Side-chain replacements in a nanobody modelled against a probable Fe(2+)-trafficking protein

A tyrosine set between two prolines marked the site studied on the target, a probable Fe(2+)-trafficking protein. Beside its loop lay a helical surface and another loop bearing adjacent methionines. All structures and binding outcomes described here were predicted by computation, and none was measured.

Target sequence: MTRTVLCRKYKEELPGLERPPYPGAKGEDIYNHVSQQAWGDWQKHQTLLINERRLNMMNAEDRKFLQGEMDKYLSGEEYAKADGYVPPAE

Starting nanobody: QVQLVESGGGSVQAGGSLRLSCAASGYISSNFNAGWFRQAPGKEREGVAALMPALGKTYYADSVKGRFTVSLDNAKNTVYLQMNSLKPEDTALYYCAATKYLPLDVFDSKFYSYWGQGTQVTVSA

Structure prediction before any mutation:
């Protein structure tokens, strides 16, 4: 089935997820506002962040960092990169 | 359509061992992240162990480190929890849980989409 959503990250109608990726309000928000493509791109980025920054998913500060980065990434706003990325000056 | 069925629970004396199994159907288990949770009467459900194949990592609650081991048999689509040196405080209903995507907190049940019915573990003094 090819439902579409107005993707918050890419600002266009794109194929959405078939079901919420997580239960609860956060999962419903993603289901309604984030495309399959944006969600997949975040999954790859999350893996990079965890591995390259050596984040410990049992550490509360690292979990909070990841949650903040997910929100930024999926909104299309500024987000943390793997080591070495420098955003352009405004 | 992921179905999880736990087995291997039972009664054992303190110091004993049990091996829980969680058989998954519907998806290749290499695509799933798995967690084991437990709930004792009158207590909140708590995470016990988790396995994140995409990261190549396992996680354990402090209360079970060194005693419990989580593992995956890809050929059988089955996740195991080996529980050694069991204590009466390990008595609980044990649940297997799974999610396709990396959880933001490996022990927060809200990030797991699929749940088994639970298997009872009872450890007598």
């Amino acid at each position: 089935m090819t439902r579409t959503v107005l993707c918050r990250k890419y600002k266009e109608e794109l194929p959405g997820l078939e079901r919420p990726p997580y239960p609860g309000a956060k999962g419903e928000d993603i289901y309604n506002h984030v495309s399959q493509q944006a969600w997949g791109d975040w999954q790859k980025h999350q893996t990079l962040l965890i591995n390259e920054r050596r984040l410990n998913m049992m550490n509360a500060e690292d979990r909070k960092f990841l949650q903040g980065e997910m929100d930024k990434y999926l909104s299309g706003e500024e987000y943390a990169k793997a080591d070495g990325y420098v955003p352009p000056a405004e | 359509q992921v179905q999880l069925v736990e087995s291997g629970g039972g009664s054992v004396q303190a110091g004993g061992s049990l091996r829980l199994s969680c058989a998954a159907s519907g998806y290749i288990s290499s695509n799933f992240n798995a967690g084991w949770f437990r709930q004792a009467p009158g207590k909140e459900r708590e995470g016990v162990a988790a396995l994140m194949p995409a990261l190549g990592k396992t996680y354990y609650a402090d209360s079970v480190k060194g005693r419990f081991t989580v593992s995956l048999d890809n050929a059988k689509n089955t996740v195991y929890l080996q529980m050694n040196s069991l204590k009466p405080e390990d008595t609980a209903l044990y649940y297997c849980a799974a999610t396709k995507y990396l959880p933001l907190d490996v022990f927060d049940s809200k990030f797991y989409s699929y749940w088994g019915q639970g298997t009872q573990v009872t450890v007598s003094a």

Residues were numbered sequentially along each chain, without an antibody numbering scheme. The binder met the target through its CDR2 loop, at L55 and Y59, and through CDR3, between Y101 and F111. Each variant was made from the best design so far, termed the template, and compared with it.

1. Y59→N/L104→W/Y114→F gave weaker predicted binding, and the starting design remained the template. Binder Y59 had rested against target M57 and M58, L104 had lain against target L66, Q67 and M70, and Y114 had made no stable contact. The variant could not be placed reliably. Asparagine offers methionines little nonpolar surface and tryptophan may have crowded the helix, but these effects could not be separated.

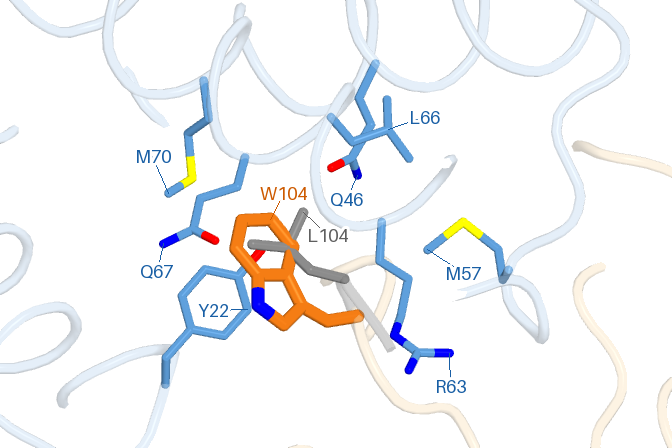
L104→W is shown with target Y22, L66, Q67 and M70, with the old side chain in gray, the new one in orange and target residues in blue. The close-ups each come from a single predicted structure, whose polar contacts are dashed; the text goes by what most predictions agree on, which may be fewer bonds.

2. P103→M/F111→M was predicted to bind worse and was dropped. Binder P103 had only grazed target Y22, Q46 and M57, whereas F111 had packed against Y22. No dependable complex emerged. The replacements removed a proline that probably restrained CDR3 and an aromatic partner for the target tyrosine, and either could have mattered.

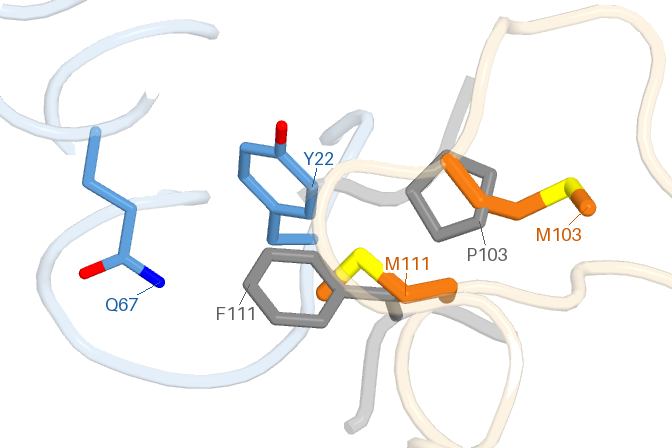
F111→M and P103→M are shown with target Y22 and Q67.

3. L102→I/D105→E/S109→P produced a predicted gain and became the template. Binder I102 kept the backbone hydrogen bond to target Y22 and the packing on Q46, but lost the bond to Q43 and the contact with T47. E105 lay against target R63 without the salt bridge of D105, and P109, like the serine, had no stable contact. Meanwhile, binder L104 exchanged target L66 for Y22, and F111 reached target P23. The branched isoleucine or rigid proline may have settled CDR3 against the tyrosine loop, although no replacement was tested alone.

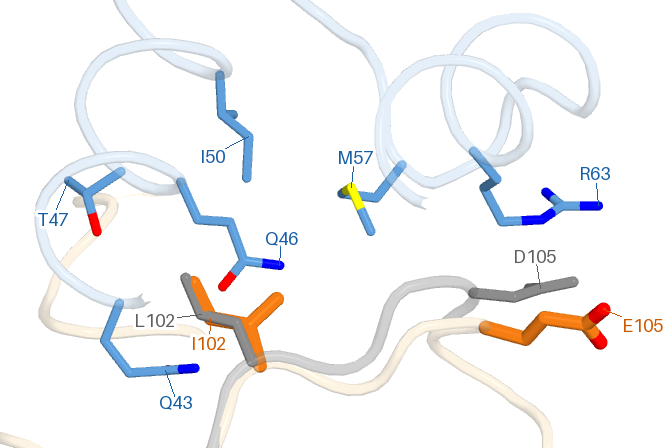
L102→I and D105→E are shown with target Q43, Q46, T47, I50, M57 and R63.

4. With Y59→H/Y101→M/I102→L, computed binding fell sharply, and the variant was discarded. Binder Y101 had fitted among target P21, Y22, W39 and Q43, a ring-rich setting suited to an aromatic side chain. The new arrangement was too uncertain to interpret. Leucine at 102 had been compatible with the starting complex, so losing the tyrosines, including Y59 at the target methionines, was the likelier cause.

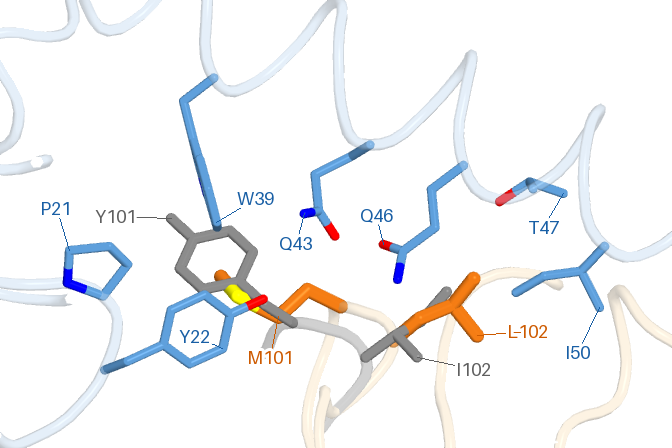
Y101→M and I102→L are shown with target P21, Y22, W39, Q43, Q46, T47 and I50.

5. Y101→F/L104→R/K110→R was predicted to bind far worse and was rejected. No reliable pose was obtained. Phenylalanine kept the ring at binder position 101 but lacked the hydroxyl, and arginine preserved the charge of K110, which had touched target P23. The least conservative replacement introduced a charge where L104 had packed on target Y22, Q67 and M70, so this variant could not establish whether the hydroxyl mattered.

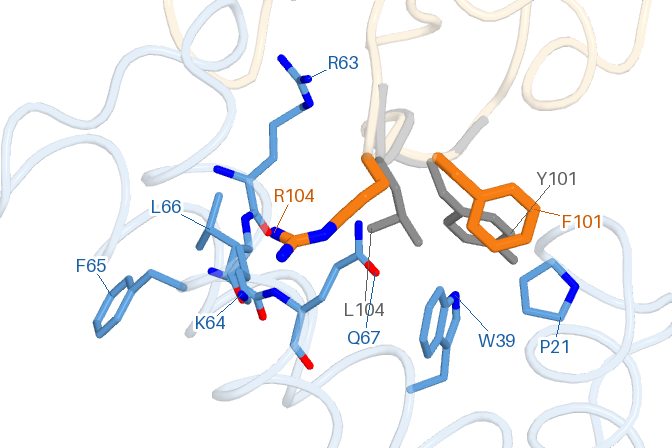
L104→R and Y101→F are shown laid onto the template's pose, with target P21, W39 and R63 through Q67.

6. Predicted binding was weaker for L104→Y/F111→L, leaving the template unchanged. Binder Y104 retained the leucine's contacts with target Y22, Q67 and M70 and extended to K26. L111 still met target Y22 but no longer reached P23. Aromatic rings pack well against proline, and that loss may have outweighed the added contact; the larger residue at 104 may also have fitted less well.

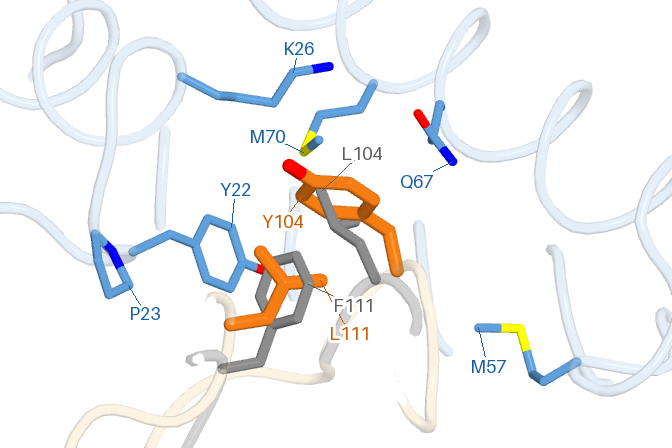
L104→Y and F111→L are shown with target Y22, P23, K26, M57, Q67 and M70.

7. K57→I/I102→S brought a large predicted loss and was not kept. Binder K57, in CDR2, had lain against target I50, presumably through the nonpolar stem of the lysine. The complex could not be modelled with confidence. Serine can make the same backbone bond to target Y22 as I102, so any harm at that position more plausibly arose from reduced packing on Q46 or a looser loop.

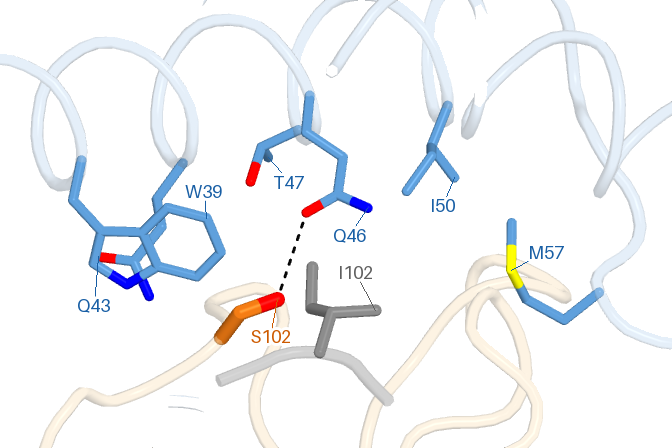
I102→S is shown with target W39, Q43, Q46, T47, I50 and M57.

8. For Y101→M/K110→T, computed binding went down steeply, and the template stood. Binder M101 touched target P21, Y22 and W39 but missed Q43, while T110 only brushed P23. Neighbouring contacts also changed: the I102 backbone bonded to target Q43 instead of Y22, and F111 lost P23. This suggested that CDR3 had slipped from the tyrosine loop, perhaps because a flexible methionine could not brace it as a ring had.

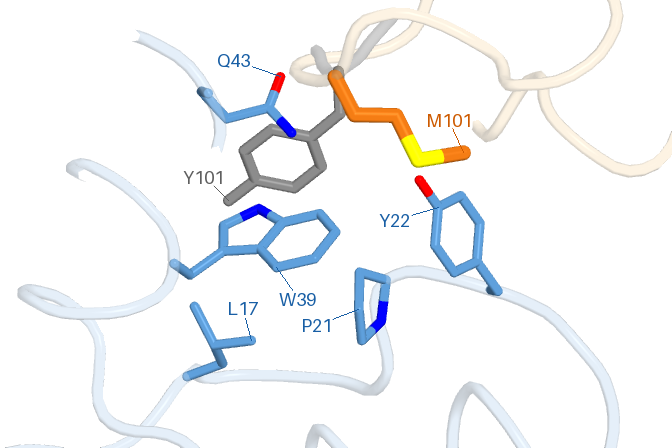
Y101→M is shown with target L17, P21, Y22, W39 and Q43.

9. Y59→L/E105→R made predicted binding much weaker and was set aside. Binder L59 lost target M57 and scarcely reached M58, consistent with leucine covering less surface than tyrosine. R105 placed a positive charge near target R63, where repulsion would be expected. A new backbone hydrogen bond from binder I102 to target Q43 did not compensate.

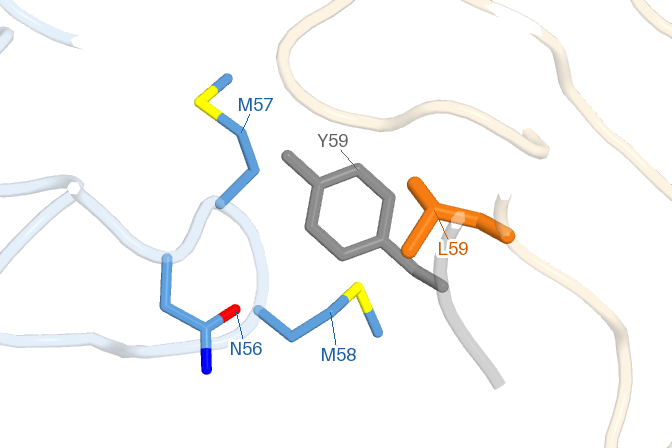
Y59→L is shown with target N56, M57 and M58.

10. I102→L/L104→F/E105→D was predicted to bind worse and was not adopted. Binder L102 recovered the backbone bond to target Q43 and the packing on T47, F104 added target L66 to its contacts, and D105 lay against R63 without a salt bridge. These broader contacts did not explain the outcome. The variant both reversed part of the earlier gain and enlarged position 104, leaving the cause open.

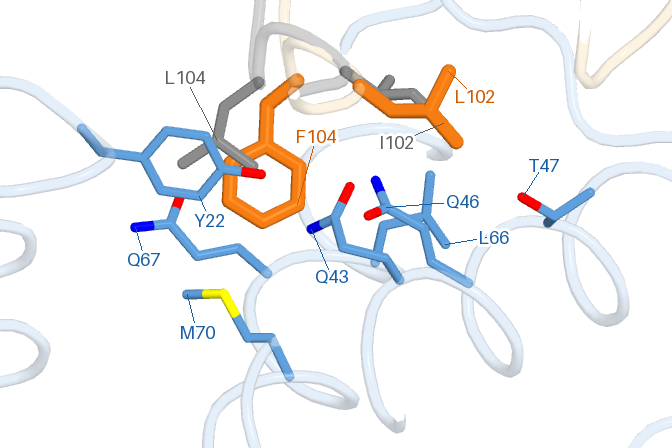
L104→F and I102→L are shown with target Y22, Q43, Q46, T47, L66, Q67 and M70.

11. A large predicted loss followed Y101→I/P103→V/E105→Y, and the template was retained. Binder I101 touched only target P21, giving up Y22, W39 and Q43, and the I102 backbone bond to Y22 disappeared. V103 remained marginal at target M57, Y105 packed on R63 without a complementary charge, and L104 regained L66. The short, branched isoleucine apparently could not fill the space that Y101 had occupied.

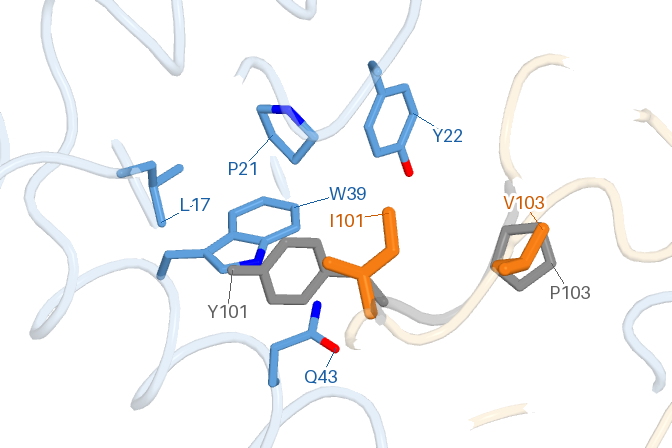
Y101→I and P103→V are shown with target L17, P21, Y22, W39 and Q43.

12. L55→R/Y59→H sent computed binding far down and was abandoned. Binder L55 had covered target T47 and I50, and Y59 the methionine pair. No trustworthy pose remained. Both replacements made CDR2 more polar where it faced largely nonpolar side chains, which was a plausible cause of the decline.

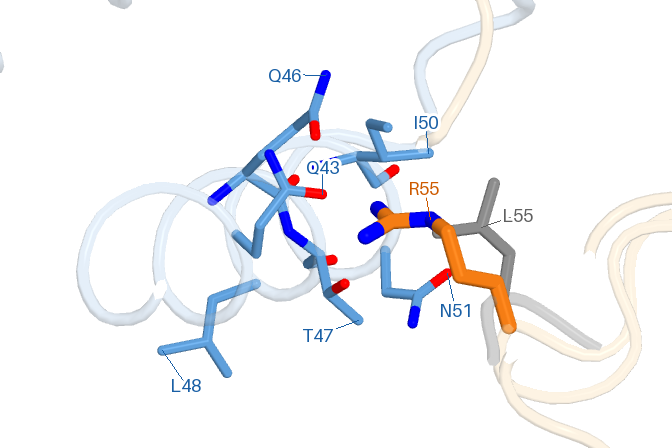
L55→R is shown laid onto the template's pose, with target Q43, Q46, T47, L48, I50 and N51.

13. Predicted binding was far weaker with Y59→L/I102→V/E105→D, which was discarded. This time binder L59 touched both target M57 and M58. V102 packed on target Q46 and made backbone bonds to Y22 and Q43, and D105 formed a salt bridge with R63. The contact pattern gave no clear reason for the loss, although the smaller side chains may have filled the interface less snugly.

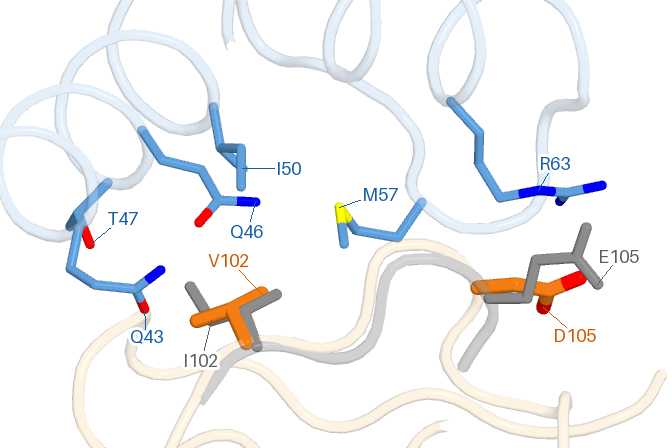
I102→V and E105→D are shown with target Q43, Q46, T47, I50, M57 and R63.

14. A54→V/F111→L resulted in a predicted loss and was not carried forward. Binder V54, like the alanine, barely met target T47. L111 again kept target Y22 and lost P23. The same lost contact had appeared in variant 6 alongside a different replacement, supporting the inference that the phenylalanine ring was useful for spanning both residues.

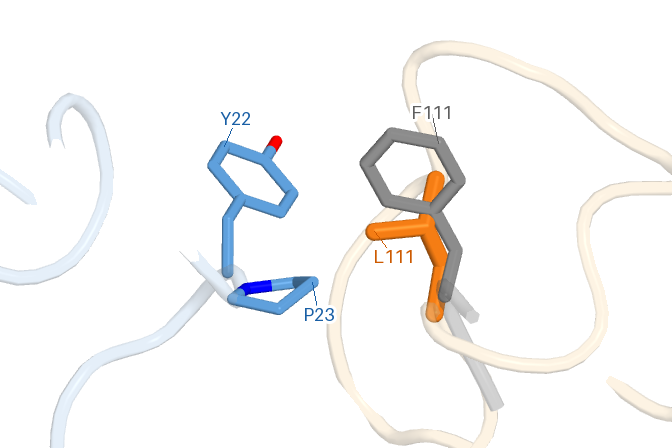
F111→L is shown with target Y22 and P23.

15. K110→W/Y114→W was predicted to bind much worse, so the template stayed. Binder W110 packed on target Y22 as well as P23, and the I102 backbone gained a bond to Q43. However, Y114 had formed a hydrogen bond to target R19 in this template, and W114 made no lasting contact. Losing that bond, or crowding the tyrosine loop with a bulky ring, may have been responsible.

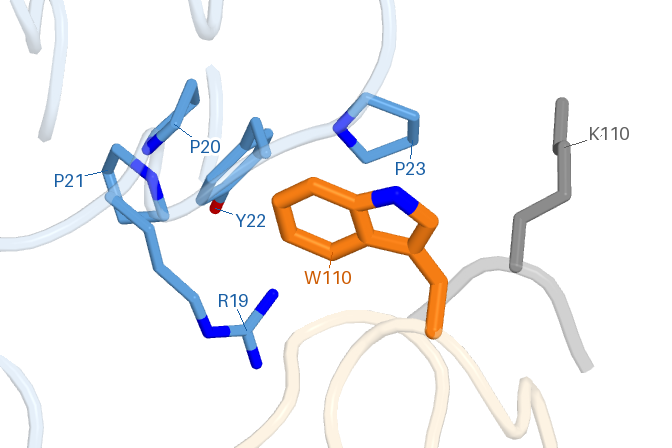
K110→W is shown with target R19, P20, P21, Y22 and P23.

16. With P53→R/A54→P, computed binding went up, and the variant became the template. Binder position 53 had no stable target contact before or after, and P54 only skimmed target T47, as the alanine had. Direct contacts therefore did not account for the gain. Moving the proline along by one position may have shaped CDR2 more favorably next to L55.

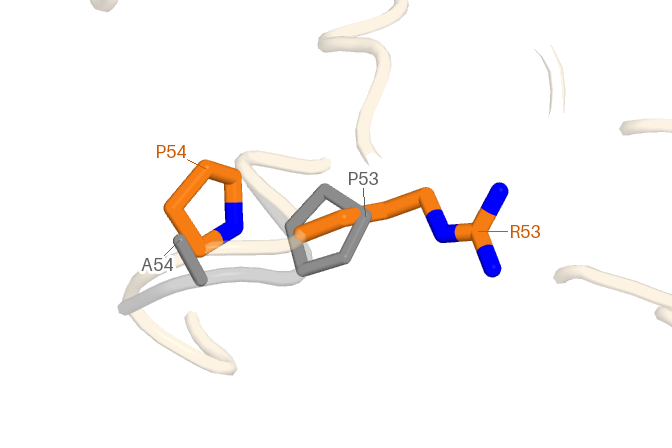
A54→P and P53→R are shown, with no target residue near enough to be drawn.

Variant 16 was the best design overall, carrying P53→R/A54→P/L102→I/D105→E/S109→P. Its predicted binding was much stronger than that of the starting nanobody, and its interface was modelled with moderate confidence.

Final nanobody: QVQLVESGGGSVQAGGSLRLSCAASGYISSNFNAGWFRQAPGKEREGVAALMRPLGKTYYADSVKGRFTVSLDNAKNTVYLQMNSLKPEDTALYYCAATKYIPLEVFDPKFYSYWGQGTQVTVSA

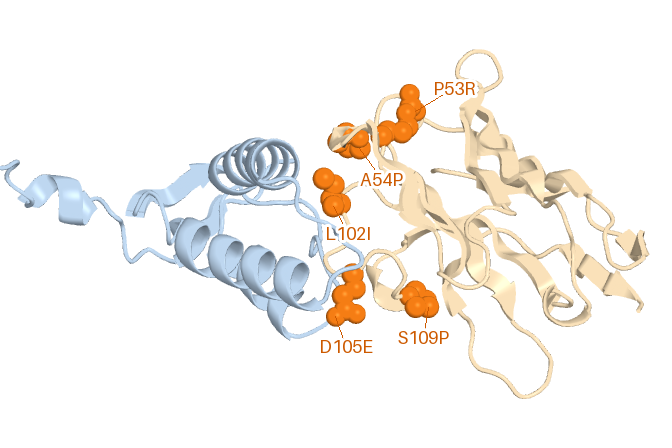
The final complex is shown with the target in pale blue, the binder in pale orange and the side chains that differ from the start as orange spheres.

Because replacements were always made in groups, the preferences at individual positions remained inferences. The predictions favored a binder that held the target's tyrosine loop with aromatic rings: Y101 among P21, Y22, W39 and Q43, and F111 across Y22 and P23. Between these, they favored isoleucine at 102, packed on target Q46 with its backbone bonded to Y22, and leucine at 104 against Y22, Q67 and M70. Glutamate at 105 suited target R63 without requiring a salt bridge. Nonpolar contacts completed the interface, with binder L55 on target T47 and I50, K57 on I50, and Y59, V106 and F107 on the M57–M58 pair. Both gains included a new proline with little or no target contact, suggesting a role for loop shape.

The predictions argued against replacing binder Y59, Y101, K110 or F111, enlarging L104, putting charge on the nonpolar patches, or facing target R63 with another positive residue. Extra contacts alone were a poor guide, since every variant that regained the backbone bond to target Q43 was predicted to bind worse than its template.